Scientist: The starting design is a nanobody against a bacterial heavy metal-responsive transcriptional regulator.

Target: MSEMKIGQLAKASGVKTDTVRYYETLKLIEPAGRTRSGYRVYDEAAVDRITFIRRSKSLGFKLSEITSLLELQTSQTASCEDMLLRTKAKIKEAEENIQYLKRMRNALESLAADCPGGAQPLTECPILDYLAASTIEMNNK

Starting nanobody: QVQLQESGGGLVQAGGSLRLSCAASGNIDSNDPMGWYRQAPGKEREFVAAILSESYIVYADSVKGRFTISRDNAKNTVYLQMNSLKPEDTAVYYCASIEVNYWGQGTQVTVSS

Predicted structure:
């Protein structure tokens, strides 16, 4: 039986001990038992669970979504289709972000193309005019 | 910026009930894990309840069966229904957005014997 105390689990999982305590408080992991002294011990199932959470987070899944993935992992009625559906939703989110970033890049390119550059005064800078535009700029008159 | 505002605290007799509310303003995702913590005088802050999703809710053992956490995503509000209150439940109760470490100002709950 491979038993680990909290510090060993944190090191094997690549997280801080506070992260282990956090996941345990939320019942995302459970200790395998206790020593005769009363310290919590963990096994490889805890390492696997923390690794699952870390990999899911790296793909953009939020903790609320990860609880759903964990439930699917243990479901007797779930199939690969259930996992695929959630993955496709995340792909759609990623595509929407790509399109947003493309629009932002295009806007920046337009501003850059309109700017004369060089030593032109900031009063004649279209980039600053766009960024500094205010609905109350006329109040000084 | 994100602000959390607790309300619903007060003085109640033992055996009574209170419902705490936590209204979130700003850019909190409706799926962000939310929770309640409490701190009694002279003690460290302790976990009370969390809602990670509509189907994943966690309670501290000391409140399980008496307290219920719930969420209304349309109002961007998290609730803590506290029943069968005991003097030991006396504390300042804090709402938190746990993953991004935002905290409310706290609301006092006092349970008289």

Numbering each chain sequentially, how does it sit?

Colleague: The binder's CDR2 lies across target L26, K27, L28, L63 and T67. In CDR3, I98 and E99 meet target Y22, while D29 in CDR1 pairs with target K62 and framework F47 rests on target T25. All structures and changes in binding here are computed, with no measurement to confirm them.

Scientist: What does the first step, S53->D/S55->G/Y56->D/Y59->H, do?

Colleague: In CDR2, S53 lies against target S64, while S55 and Y59 graze E71 and K27. Y56 hydrogen-bonds to the L26 and K27 backbone and covers L28 and T67. The set is predicted to diminish binding sharply, leaving no reliable pose. Losing the ring and adding acids near target E71 may both hurt.

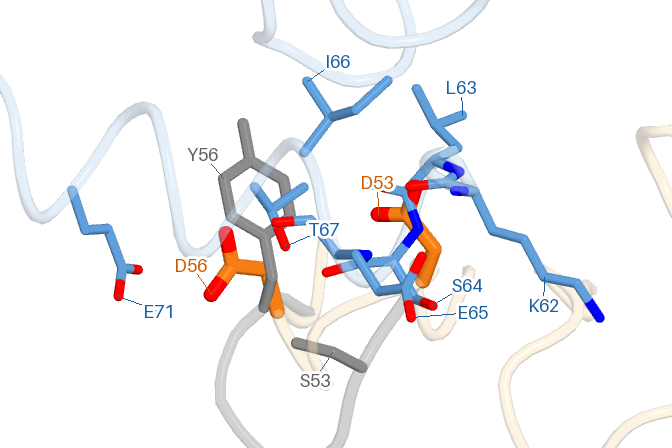
Y56->D and S53->D overlaid on the earlier pose near target S64, T67 and E71, with old side chains gray, new ones orange and target residues blue. Here and below, any dashes link polar atoms that lie close in one sampled model; the text goes by what most predictions agree on, which may be fewer bonds.

Scientist: And Y59->H/I98->T?

Colleague: Y59 skims target K27, and I98 leans on Y22. The calculation favors the pair, which becomes the working design. T98 keeps that packing and adds a hydrogen bond to Y22; H59 has no lasting contact, and L52 leaves target T67. The new bond could explain the gain, though neither mutation is isolated.

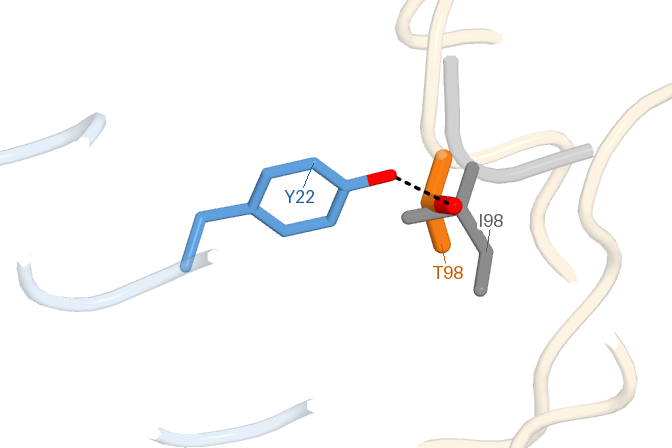
I98->T beside target Y22.

Scientist: What about T98->L alone?

Colleague: T98 both packs and bonds with target Y22. Leucine is predicted to diminish binding. It only brushes Y22, and binder E99 loses its contacts with Y22, K57 and L63. Those losses apparently outweigh new packing by F47 on target L26 and L52 on T67.

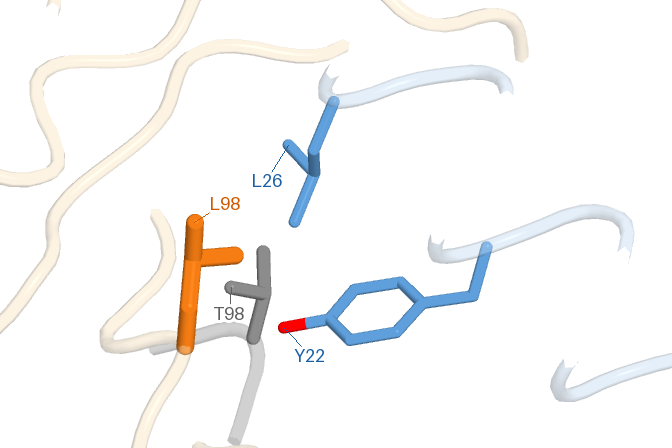
T98->L with target Y22 and L26.

Scientist: How does S30->P fare?

Colleague: S30, in CDR1, has no persistent target contact. Predicted binding is essentially unchanged. Proline makes no lasting contact either, so the loop seems to tolerate it, and we keep serine.

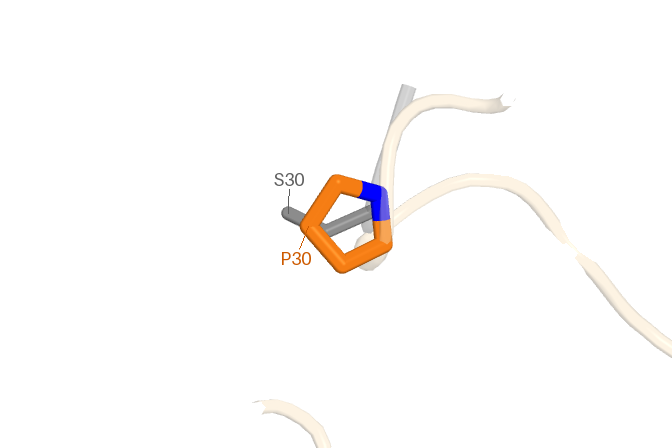
S30->P, with no target residue close enough to draw.

Scientist: Next is N31->H/L52->R/T98->W/E99->F.

Colleague: N31 makes a backbone hydrogen bond with target S64, L52 sits on L26 and L63, and T98 bonds to Y22. E99 reaches Y22, K57 and L63. This combination is strongly disfavored by the calculation, and no dependable pose emerges. It plausibly crowds CDR3, removes the salt bridge to K57 and puts a charge against leucines.

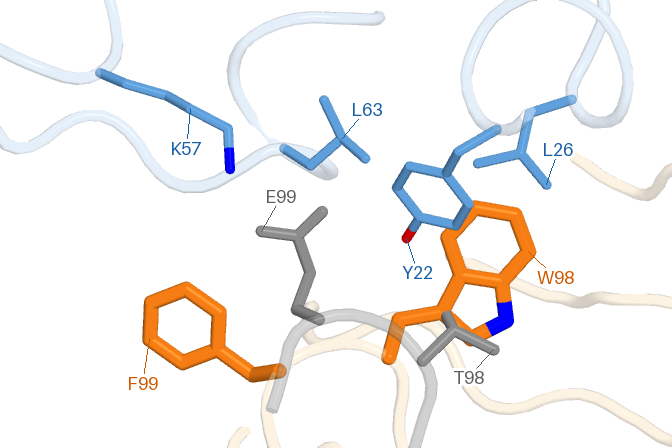
E99->F and T98->W on the earlier pose, near target Y22, L26, K57 and L63.

Scientist: What happens with T98->E?

Colleague: It replaces the hydroxyl that bonds to target Y22, and is predicted to diminish binding. Glutamate still packs on the ring, but neither it nor E99 hydrogen-bonds there. Perhaps adjacent acids push each other out of position.

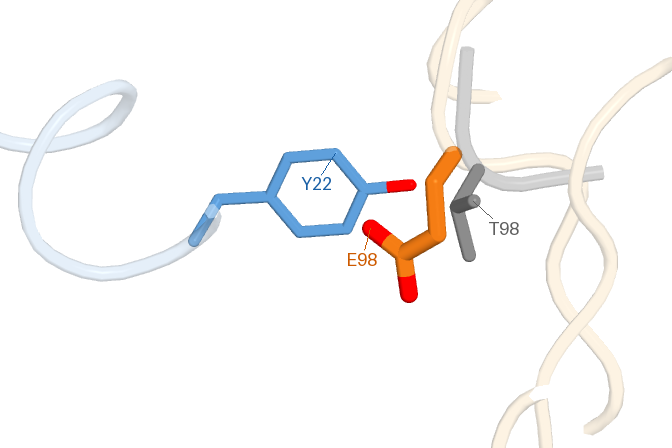
T98->E next to target Y22.

Scientist: And L52->R/Y56->F/V58->R/T98->I?

Colleague: L52 contacts target L26 and L63, V58 covers L26 and K27, Y56 bonds to that pair's backbone, and T98 bonds to Y22. The calculation heavily disfavors this step and finds no convincing pose. Arginines probably suit this leucine-rich patch poorly, especially beside K27, but two bonding hydroxyls also vanish.

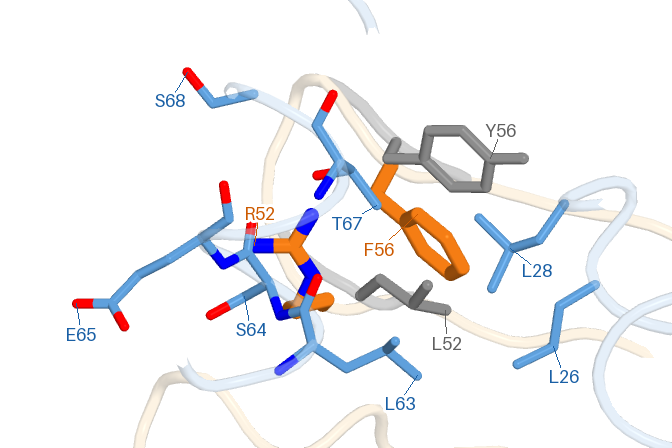
Y56->F and L52->R on the earlier pose, around target L26, L28, L63 and T67.

Scientist: What comes of Y56->H/T98->L?

Colleague: Y56 holds the target's L26 and K27 backbone and packs on L28 and T67; T98 holds Y22. Together the mutations are predicted to diminish binding. H56 retains the L26 bond and lies on K27 and T67, while L98 meets L26. S55 gains a bond to target E71, and E99 one to the L63 backbone. However, the salt bridges to K62 and K57 go, as does E99's bond to Y22. Leucine alone was already disfavored, so histidine may not be responsible.

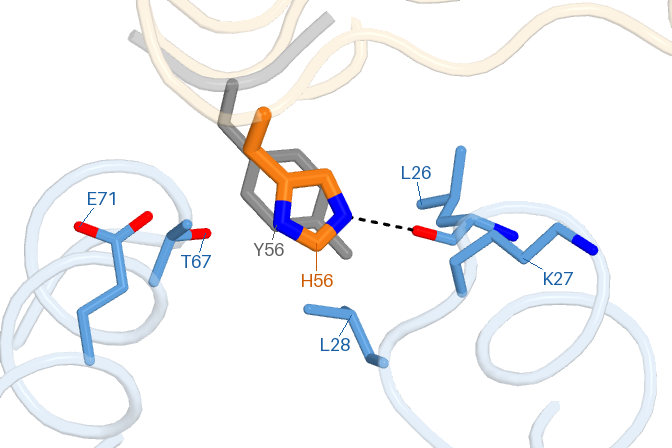
Y56->H among target L26, K27, L28, T67 and E71.

Scientist: Then L52->M/T98->W?

Colleague: L52 rests on target L26 and L63, and T98 on Y22. The predicted result is greatly diminished binding, without a trustworthy pose. Methionine is a fairly mild substitution, so I suspect tryptophan's bulk, though the pair cannot settle that.

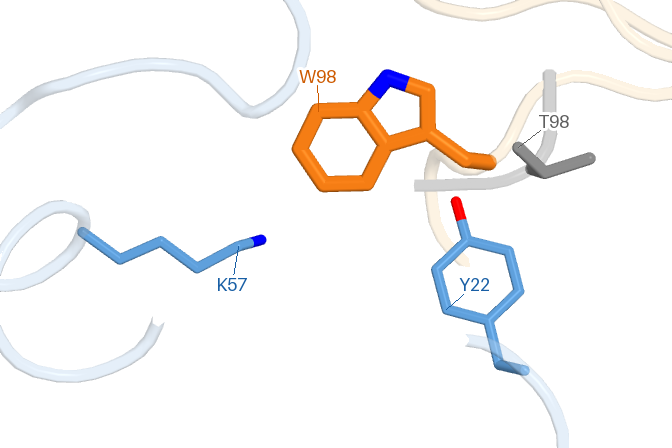
T98->W on the earlier pose, near target Y22 and K57.

Scientist: How about L52->F/S53->R/Y56->K/E99->K?

Colleague: L52 and Y56 cover the target's leucine patch, S53 grazes S64 and T67, and E99 pairs with K57. These mutations are strongly disfavored, and the calculation cannot place the binder with confidence. Lysine at 99 would face a like charge, and the others may disrupt CDR2 packing.

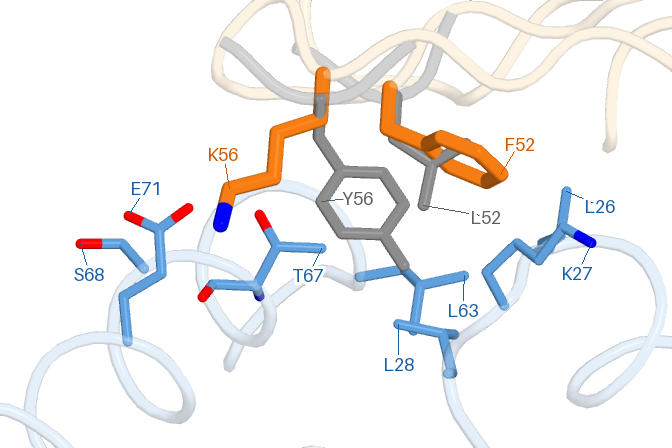
L52->F and Y56->K on the earlier pose, by target L26, K27, L28, L63 and T67.

Scientist: What about P33->A/S53->T/S55->R/T98->L?

Colleague: P33 in CDR1 lies on target L63, S53 skims S64 and T67, S55 skims E71, and T98 bonds to Y22. The set is predicted to boost binding and becomes the working design. A33 keeps L63, and T53 settles against S64 and T67. R55 only grazes E71, and L98 lightly meets Y22, L26 and L63. D32 takes over the K62 salt bridge from D29, F47 gains target L26, and L52 trades L26 and L63 for T67. Since leucine alone was disfavored, its value seems to depend on the accompanying mutations, which may reseat the loops.

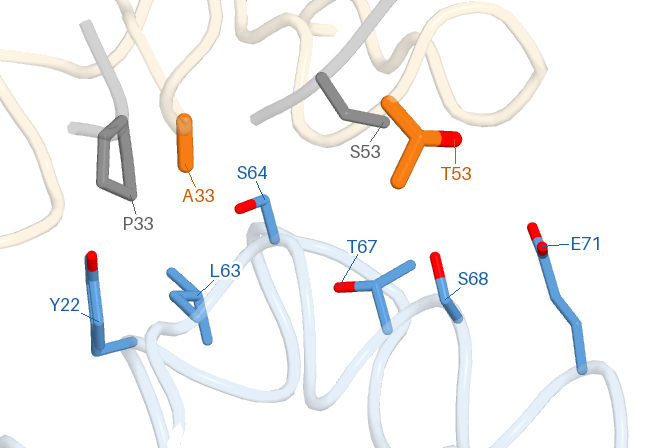
S53->T and P33->A with target Y22, L63, S64, T67, S68 and E71.

Scientist: And Y56->H on this background?

Colleague: Here Y56 bonds to the target's L26 and K27 backbone and packs on K27 and T67. Histidine is favored by the calculation and joins the working design. It preserves the packing and the L26 bond, while T53 gains target S68 and E71. The smaller ring may let CDR2 sit closer to that helix.

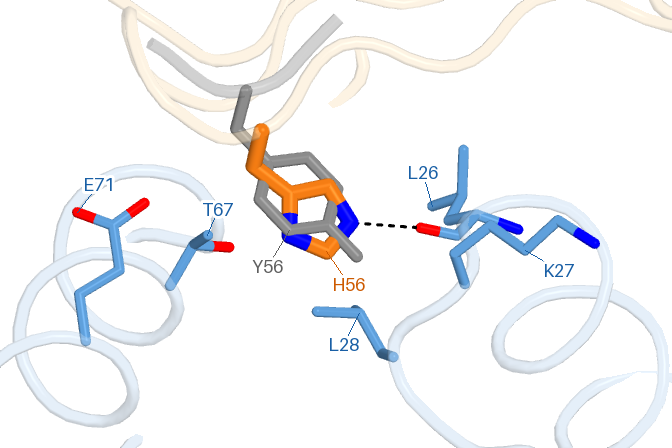
Y56->H alongside target L26, K27, L28, T67 and E71.

Scientist: What does D32->S/R55->K do?

Colleague: D32 forms the salt bridge with target K62, and R55 just reaches E71. Predicted binding stays about level, so neither is carried forward. S32 only brushes K62 and S64, while K55 packs on E71. Either the effects cancel or the bridge contributes little.

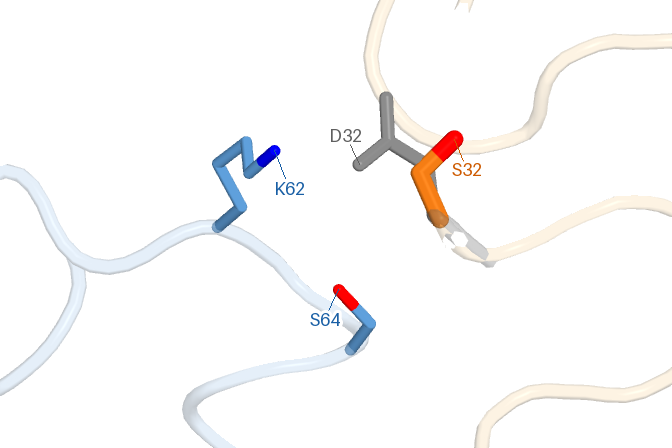
D32->S near target K62 and S64.

Scientist: And A33->I/L52->N?

Colleague: A33 now fits against target L63 and S64, and L52 against L26, L28 and T67. The pair is predicted to diminish binding markedly. The binder adopts a different pose, with I33 packing on target Y22 and N52 hydrogen-bonding to it. Added bulk at 33 and lost hydrophobic surface at 52 could each undermine the earlier fit.

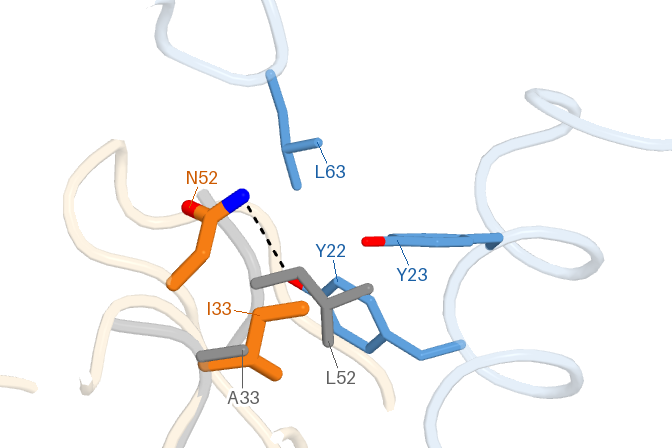
L52->N and A33->I near target Y22, Y23 and L63, with the old binder overlaid on the new pose.

Scientist: What about L98->G?

Colleague: L98 packs against target L26 in the working design. The calculation strongly disfavors glycine, which holds no stable contact. F47 also loses target L26, T53 loses S68, and D32 swaps its salt bridge for packing on K62 and bonds to the L63 and S64 backbone. Removing the side chain probably leaves a gap and loosens CDR3.

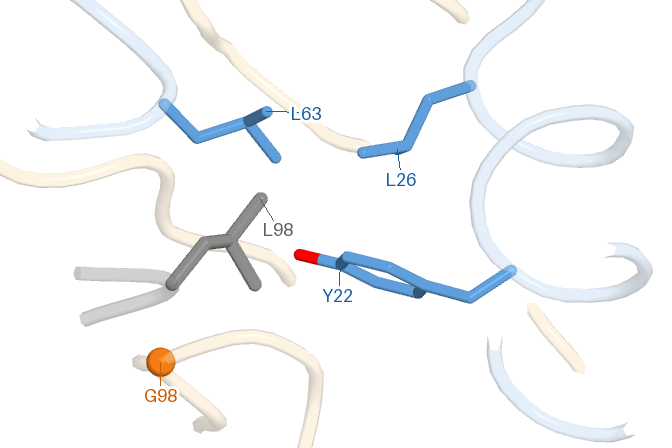
L98->G with target Y22, L26 and L63.

Scientist: How does N31->D do?

Colleague: N31 now has only a glancing contact with target S64. The calculation shows no real difference. Aspartate grazes S64 too, apparently finding no partner for its charge, and asparagine stays.

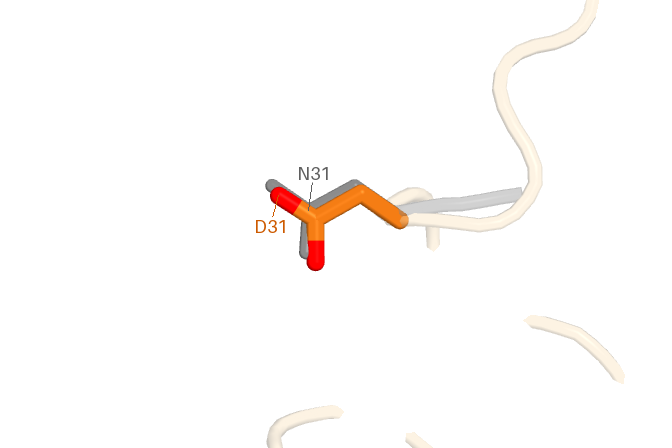
N31->D, with no target residue within drawing range.

Scientist: And A33->K?

Colleague: A33 tucks its methyl against target L63 and S64. Lysine is predicted to diminish binding severely, and no credible pose remains. A long, charged side chain probably cannot fit there, and nearby target K62 may repel it.

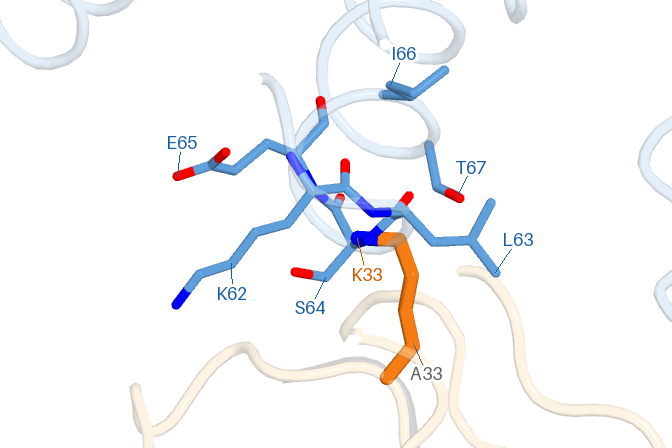
A33->K on the earlier pose, beside target K62, L63 and S64.

Scientist: Which design comes out best overall?

Colleague: The one carrying P33->A/S53->T/S55->R/Y56->H/Y59->H/I98->L relative to the start. It is predicted to bind far better, with a confidently modelled interface.

Final nanobody: QVQLQESGGGLVQAGGSLRLSCAASGNIDSNDAMGWYRQAPGKEREFVAAILTERHIVHADSVKGRFTISRDNAKNTVYLQMNSLKPEDTAVYYCASLEVNYWGQGTQVTVSS

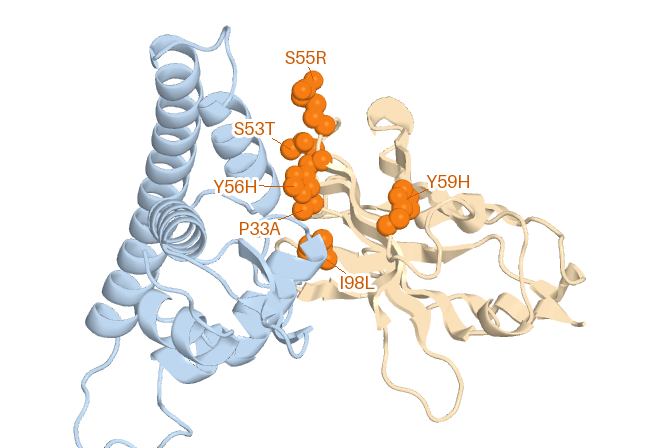
The whole final complex, with the target pale blue, the binder pale orange and side chains differing from the start as orange spheres.

Scientist: So what does this target want from a binder?

Colleague: The predictions favor hydrophobic cover around target L26, supplied by binder F47, L52, V58 and L98. Position 98 depends on context: threonine bonding to Y22 suits the earlier design, and leucine on L26 the later one. A compact residue at 33 fits against L63 and S64. Threonine at 53 follows the T67, S68 and E71 helix and bonds to E71, and histidine at 56 bonds to the L26 backbone. E99 finishes with hydrogen bonds to S64 and the L63 backbone. D32 pairs with K62, though that bridge may be dispensable, and positions 30 and 31 tolerate the substitutions tried.

The calculations argue against lysine at 33 and glycine or glutamate at 98. Tryptophan at 98, replacing L52 or E99, and charges at 56 or 58 also look unfavorable, but that evidence comes only from combined mutations.